Shaping a minibinder against CheD

A phenylalanine sits on a loop of our target, offering a broad aromatic ring to whatever lies beside it. Its neighbours include another phenylalanine, methionines, a cysteine and several charged side chains. The protein is the probable chemoreceptor glutamine deamidase CheD from Pirellulales, and the binder is a helical miniprotein of 75 residues.

Here is the target sequence: MTATLTTRRPETTVGMGQIAVLTGDERASAVLGSCVGVAIYDETKKLGALAHVVLPTSAGRPGTPGKFVDTAITWMLNELRSRGADPRKLRCKLTGGATMFAANGPFQIGQQNIDATRQALAAANVRIVAEHLGGAKGRRITFECDAFTIVVESAGETSVTL

And here is the starting binder: SMFEEAIRLSLRAIAKFPPRQRRVLLRLFRKSLRRVANSTLDDEEKAVILLNIPVEDQWDVREAAREAEAERRSQ

Folding the sequences together gives this model.
Amino acid sequence: MTATLTTRRPETTVGMGQIAVLTGDERASAVLGSCVGVAIYDETKKLGALAHVVLPTSAGRPGTPGKFVDTAITWMLNELRSRGADPRKLRCKLTGGATMFAANGPFQIGQQNIDATRQALAAANVRIVAEHLGGAKGRRITFECDAFTIVVESAGETSVTL
Amino acid sequence: SMFEEAIRLSLRAIAKFPPRQRRVLLRLFRKSLRRVANSTLDDEEKAVILLNIPVEDQWDVREAAREAEAERRSQ
């Protein structure tokens, strides 16, 4: 499994630290715990990307762009622009960022990822139009590039469409 | 290392659960630990996985808990 998926199959599984770029009717899925699923897209170009981001900041550490919030968002914006996206039309939907072990421990990776992601998107002037974040349960998400919807599934809960 | 710290924090967190849930979580933790320890993932990725029992294992928690409860009641 490569760090960046460029497959054209109907549904691409996006693993930790990976980013999928999608066009047309392509779909991408991910399973999220404390990781954040970042979907950025341009509806007018039928173009989007889904990142499975693991940690809030690179802090100079090596890794694939999708591993860290700061490198993932930078990479996604550059890639979408190179494919013709209008930066003023980019929209984002966010999912994930759970705290899998309860609650008051010192180790809040989910919330740290959420906070870092909001900060990076605000700095890039990318509007967040829908969210399903936090909580204590993992999520399976499916992002559809045609409709730009994200279906969110959690154990024991009715699915939500963003 | 972050991996070693994640082990310690995970065990501490699991210890705070009620006994029935604790047994299930320890089983899932040991399964995840074996999988992660044998991987080529870096220190931080291993830590993240341990602190977030993979979703497949998480969804097995309810089924394993029901099985453990049914077994206890039958004894």

Every structure and binding effect we discuss comes from computation, with nothing measured at the bench. At each step a script mutates the best design so far, which we call the template, and we compare the variant with it. Mutations are always in the binder.

We begin with Q58M+E67R, in helix 3, and the pair ranks about level with the start. An amide becomes hydrophobic and an acid becomes a base, but neither binder can be placed reliably on the target, so we have no contacts to interpret. The start remains our template.

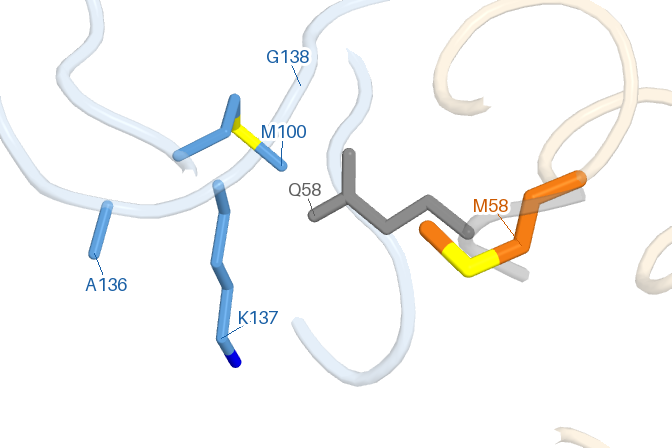
Q58M with target Met100, Ala136, Lys137 and Gly138, in the colours of all the close-ups: old side chain gray, new one orange, target residues blue. Throughout, dashed lines are the polar contacts of just the one model drawn; the description keeps to bonds found in a majority of the models.

Next comes I53T+R62G, which makes no real difference to the prediction. Helix 3 trades an isoleucine for a more polar threonine and loses a long cationic side chain. Its placement stays uncertain, and we keep neither mutation.

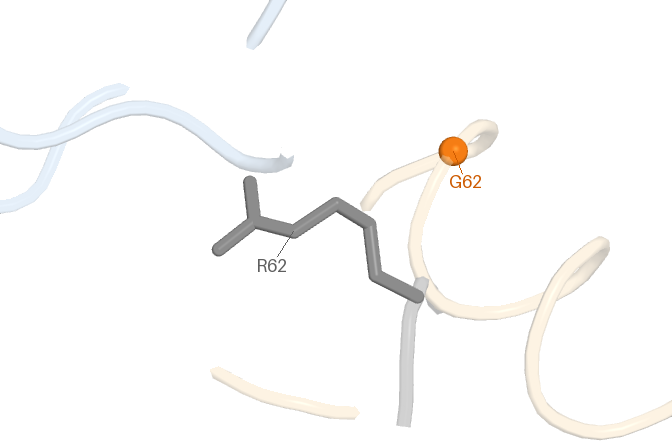
R62G, with the old binder laid onto the new pose and no target residue near enough to draw.

R62K also comes out even. Lysine preserves the positive charge of arginine, and this mild exchange leaves the binding mode unresolved.

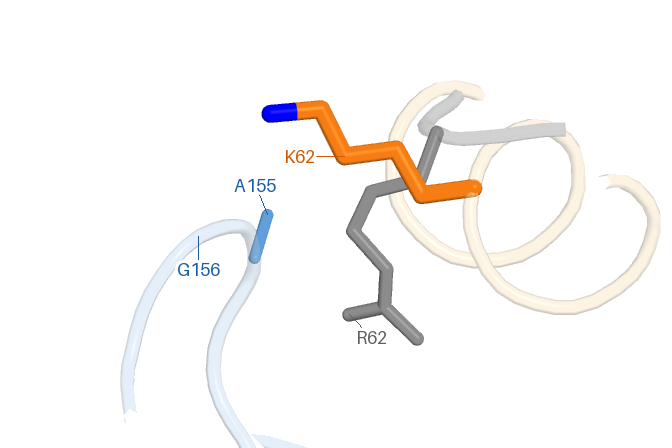
R62K near target Ala155 and Gly156, with the old binder superimposed on the new pose.

With A47G we get a predicted loss. Glycine removes a methyl group and makes the backbone more flexible, which may loosen helix 3. That is only an inference, since neither version docks convincingly.

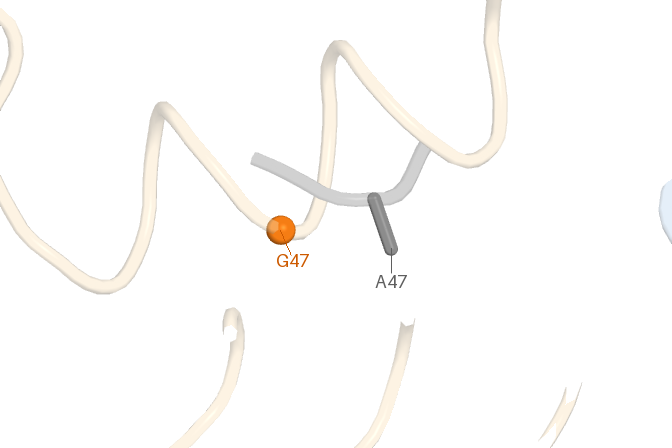
A47G, with no target residue within drawing distance.

E45D is inferior by the score. The negative charge stays, but aspartate has less reach than glutamate and is less at home in a helix. Either could matter, and the placement is too doubtful to tell us which.

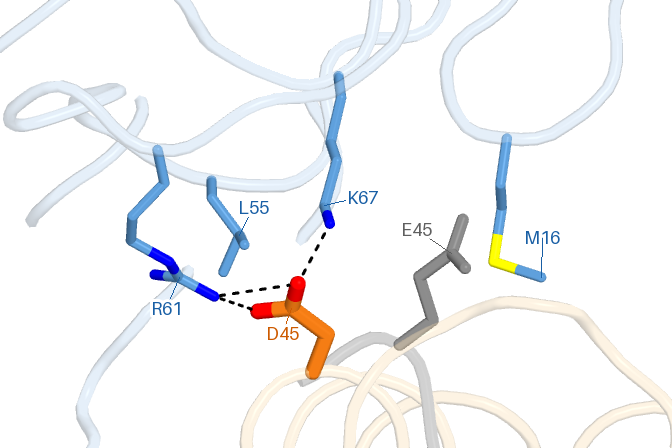
E45D alongside target Met16, Leu55, Arg61 and Lys67.

Now take F17S, in a binder loop, which leaves the ranking essentially unchanged. The phenylalanine has no dependable position against the target, and the small polar serine finds no lasting partner there. We stay with the start.

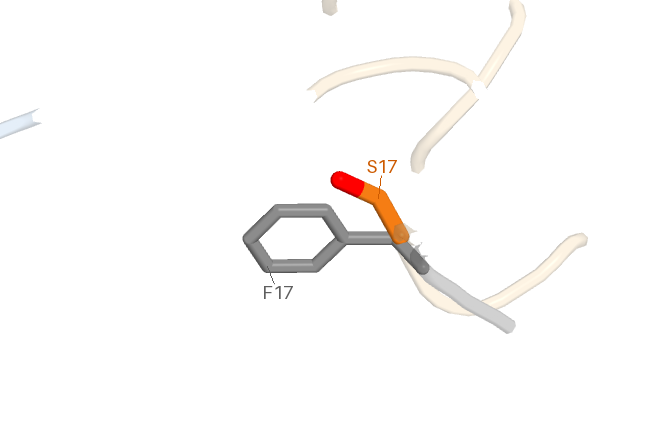
F17S, with the old binder overlaid on the new pose and no target residue nearby.

E44G is expected to hurt. It strips a carboxylate from helix 3 and introduces a poor helix former, but with both complexes uncertain, contacts cannot explain the result.

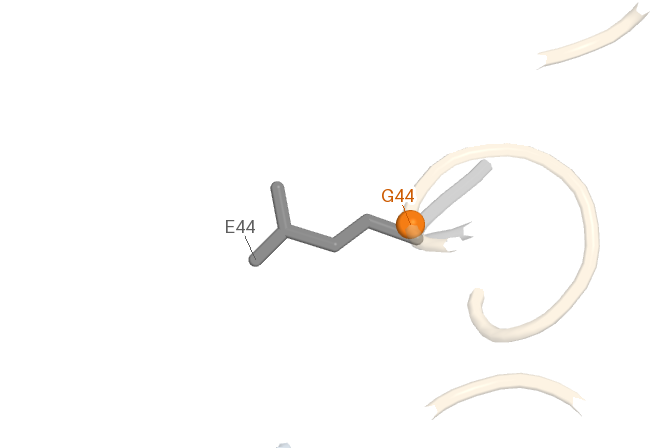
E44G, with the old binder placed on the new pose and the target too distant to draw.

The pair V48L+N52F comes out behind in the prediction. Both side chains grow, and position 52 gives up a hydrogen-bonding amide for an aromatic ring. We still have no trustworthy complex, and we cannot divide the blame between the mutations.

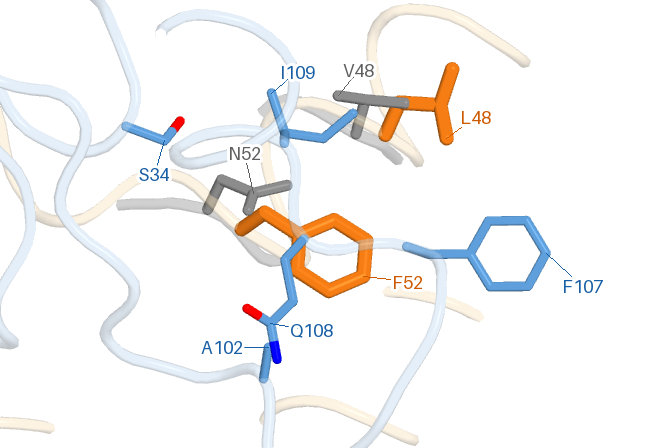
V48L+N52F with target Ser34, Ala102, Phe107, Gln108 and Ile109, the old binder laid onto the new pose.

D60H+R62G brings a large predicted gain and becomes the template. The binder now has a definite position on the target, yet neither its His60 nor its Gly62 stays in touch with that surface, so direct contacts do not explain the gain. Perhaps removing the charged side chains changes how helix 3 settles. R62G makes no difference when paired with I53T, and D60H is untested alone, so the credit belongs to the pair.

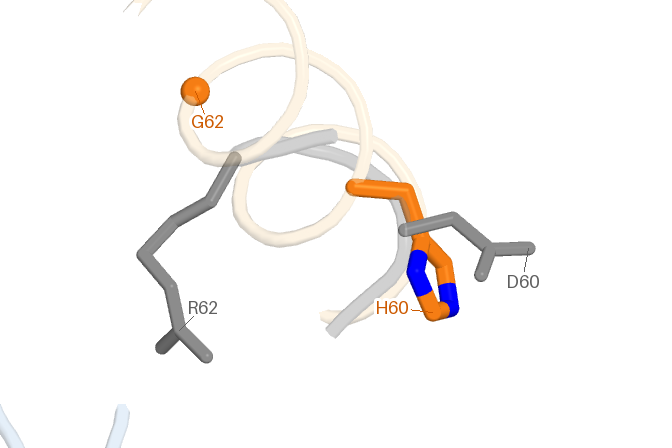
D60H+R62G, with the old binder superimposed on the new pose and no target residue in range.

On this template, S32A ranks worse. This helix 2 position has no persistent contact with the target as either serine or alanine. The hydroxyl may matter within the binder, but the interface offers no explanation.

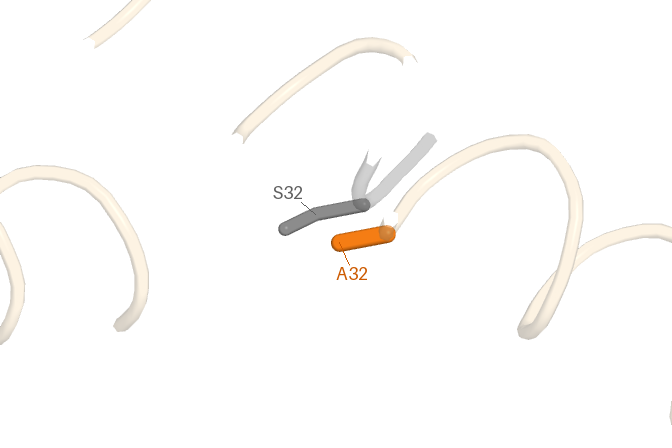
S32A, with no target residue close enough to show.

L51F is a large predicted loss. In the template, Leu51 of helix 3 nestles against target Phe101 and Phe107, whereas the variant cannot be docked with confidence. An aromatic ring might seem natural in that company, but it is larger and stiffer than leucine and probably does not fit the space.

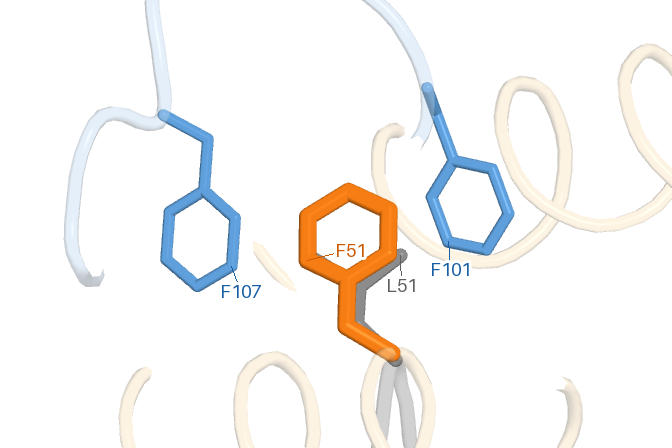
L51F beside target Phe101 and Phe107.

R66E+R72G falls far behind in the prediction. Neither arginine, both late in helix 3, holds on to the target, yet the variant loses its defined binding mode. A shift toward negative charge or a weakened helix could be responsible, and we cannot single out either mutation.

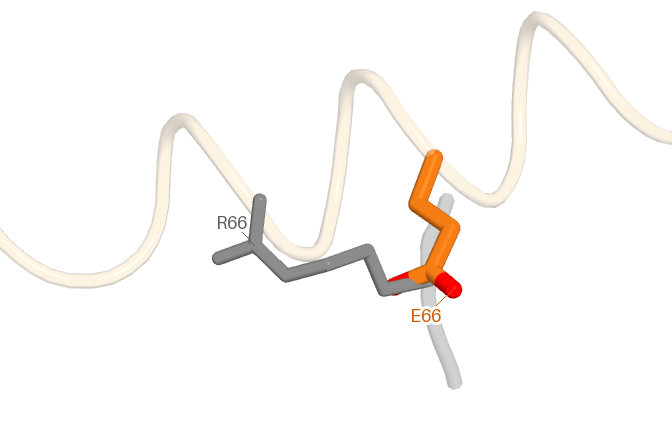
R66E, with the variant laid onto the earlier design's pose and no target residue nearby.

Now Q58M appears on its own, and it is far superior by the score. Binder Gln58 has no regular partner on the target, while Met58 lies against target Phe101. A flexible, sulfur-bearing hydrophobic chain is well suited to an aromatic ring. Binder Pro54 and Val55 also come into contact with that ring, and binder Leu9 shifts from it to target Ala103. The likely benefit is that helix 3 covers the phenylalanine more fully.

Recall that the same mutation changes little in our first step, where it comes with E67R in a binder that lacks a settled position. Its value seems to depend on the background. Q58M joins the template.

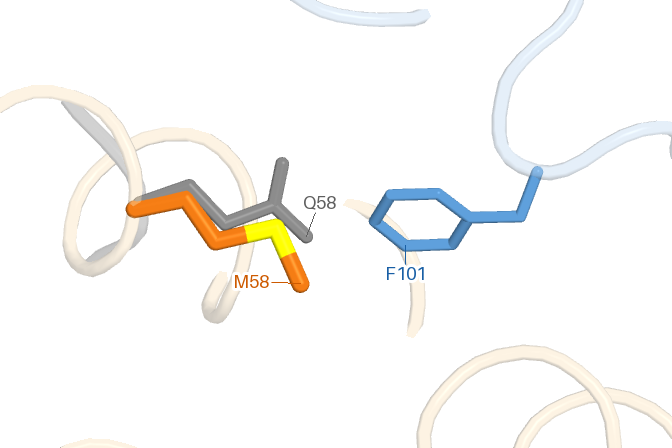
Q58M next to target Phe101.

M2I, in helix 1, ranks far worse. Binder Met2 rests against target Phe107, but isoleucine meets target Pro106 instead. Elsewhere, binder Leu9 parts from target Ala103 and binder Pro54 from target Phe101. Both side chains are hydrophobic, so shape is the likelier issue: a shorter, branched residue may be unable to reach the ring as methionine does.

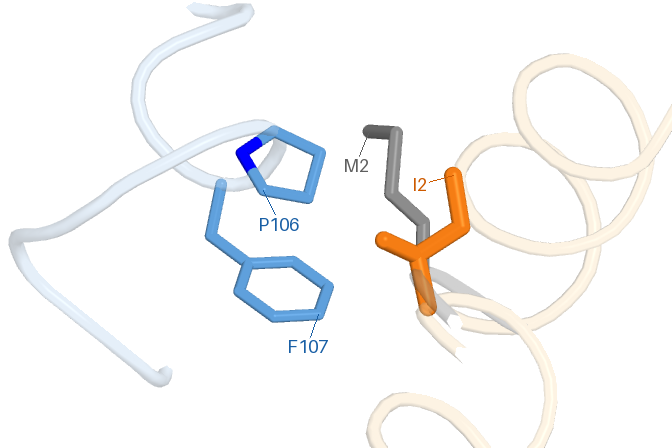
M2I with target Pro106 and Phe107.

A47G returns, and this time it roughly ties with the template. Binder Ala47 leans on target Phe107, which glycine only grazes. That methyl contact appears dispensable here, although the predicted loss on the starting binder warns us that glycine is not always harmless. Alanine stays.

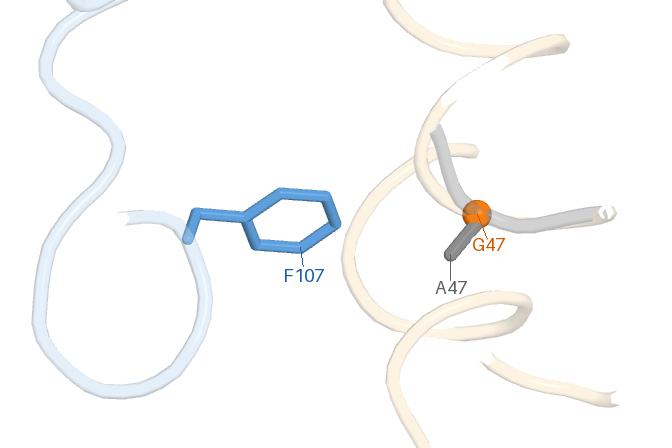
A47G beside target Phe107.

For A13Y, the prediction is neither gain nor loss. Ala13 in binder helix 1 touches target Phe101, while the much larger tyrosine just brushes target Met100. Binder Leu9 moves from target Ala103 back to Phe101, binder Ile49 meets target Met16, and binder Glu63 forms a salt bridge with target Arg140. Against that, binder Asn52 loses target Cys35 and binder Pro54 loses target Phe101. These exchanges may simply cancel, and the tyrosine is not kept.

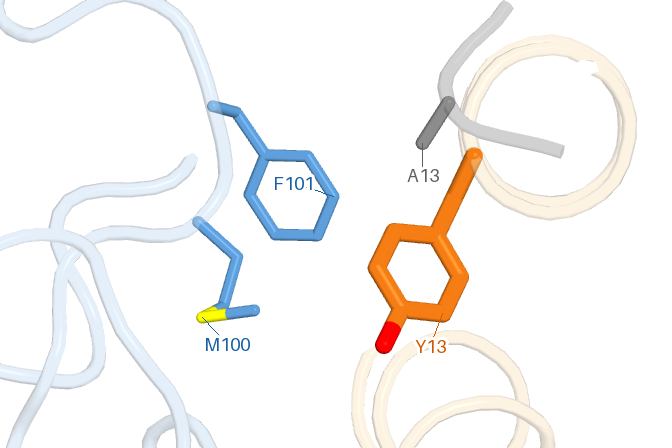
A13Y with target Met100 and Phe101.

N52S is expected to hurt badly. Asn52, in binder helix 3, fits against target Met16 and Cys35 and hydrogen-bonds to the backbone of target Gly33 and Ser34, as well as to the Ser34 side chain. With serine, the whole complex becomes uncertain. An amide can donate and accept hydrogen bonds through separate atoms, which suits the exposed backbone of a loop, and a short hydroxyl side chain probably cannot span the same partners.

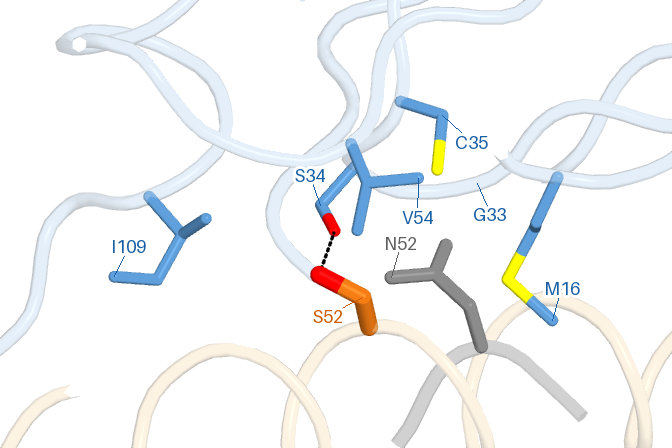
N52S among target Met16, Gly33, Ser34, Cys35, Val54 and Ile109.

P54L comes out ahead in the prediction. Both proline and leucine contact target Phe101, while binder Ile53 gains a contact with target Met16 and binder Leu9 lets go of target Ala103. Leucine offers the ring more hydrophobic surface and restores the backbone amide hydrogen that proline lacks. Better packing, a more regular helix 3, or both could explain the result. We carry it forward.

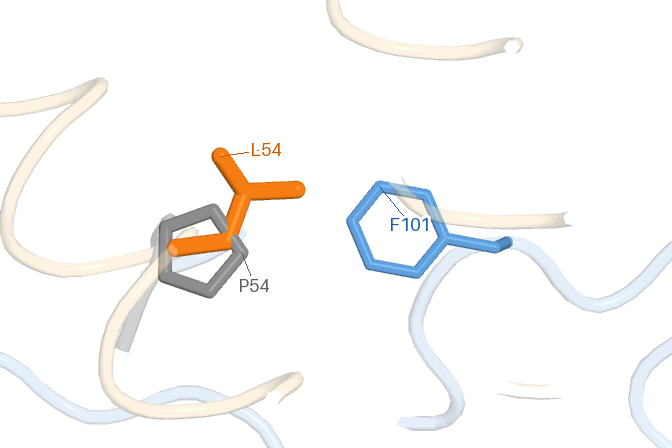
P54L next to target Phe101.

K31R, in helix 2, ranks about the same as the template. The charge is conserved and neither side chain engages the target consistently, so the lysine remains.

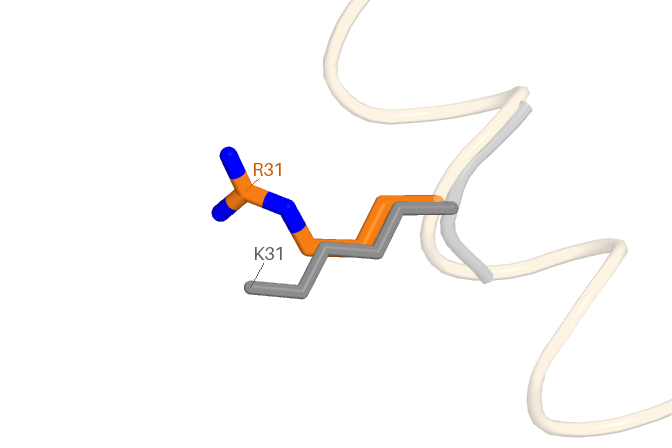
K31R, with no target residue near enough to appear.

The best design overall therefore carries P54L+Q58M+D60H+R62G. It ranks far better than the start, and its interface is predicted with confidence.

Its sequence is: SMFEEAIRLSLRAIAKFPPRQRRVLLRLFRKSLRRVANSTLDDEEKAVILLNILVEDMWHVGEAAREAEAERRSQ

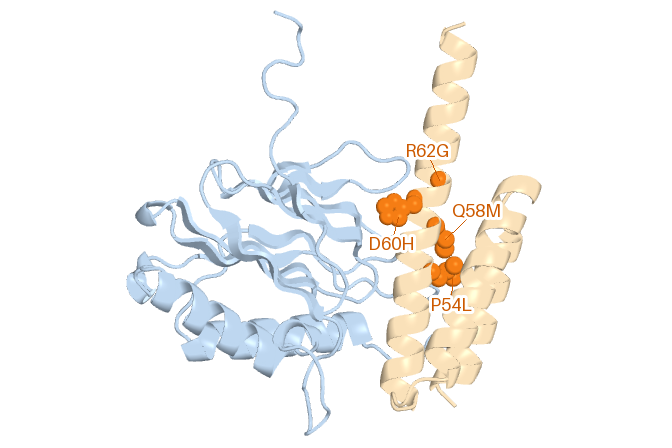
The whole final complex, with the target pale blue, the binder pale orange and the side chains that differ from the start as orange spheres.

So what does this target want from a binder? The predictions favor a hydrophobic face, supplied mostly by helix 3, that covers the target's loop phenylalanines. Target Phe101 is surrounded by binder Leu51, Leu54, Val55 and Met58, with Leu9 and Ala13 joining from helix 1. Target Phe107 is met by binder Met2, Ala47 and Leu51. Single mutations favor methionine over glutamine at 58 and over isoleucine at 2, and leucine over proline at 54 and over phenylalanine at 51.

Within that face, the predictions favor asparagine at 52, bonded to the target loop at Gly33 and Ser34. Around it, binder Ile49 and Ile53 cover target Met16, and binder Val48 meets target Leu55 and Ile109. At one end, acidic binder residues form salt bridges, Asp42 and Glu44 with target Arg61 and Glu45 with target Lys67. At the other, binder Trp59 lies across target Val31, Arg140, Glu153 and Ser154. The case for these surrounding positions rests mainly on the modelled structure.

The predictions also favor keeping binder His60 and Gly62 together, although neither has a steady partner on the target. They disfavor an aromatic ring at 51, shortening 52 to serine, isoleucine at 2 and, at least in the starting binder, trimming the glutamates at 44 and 45. They disfavor S32A and R66E+R72G as well, so a position away from the interface is not necessarily free to change.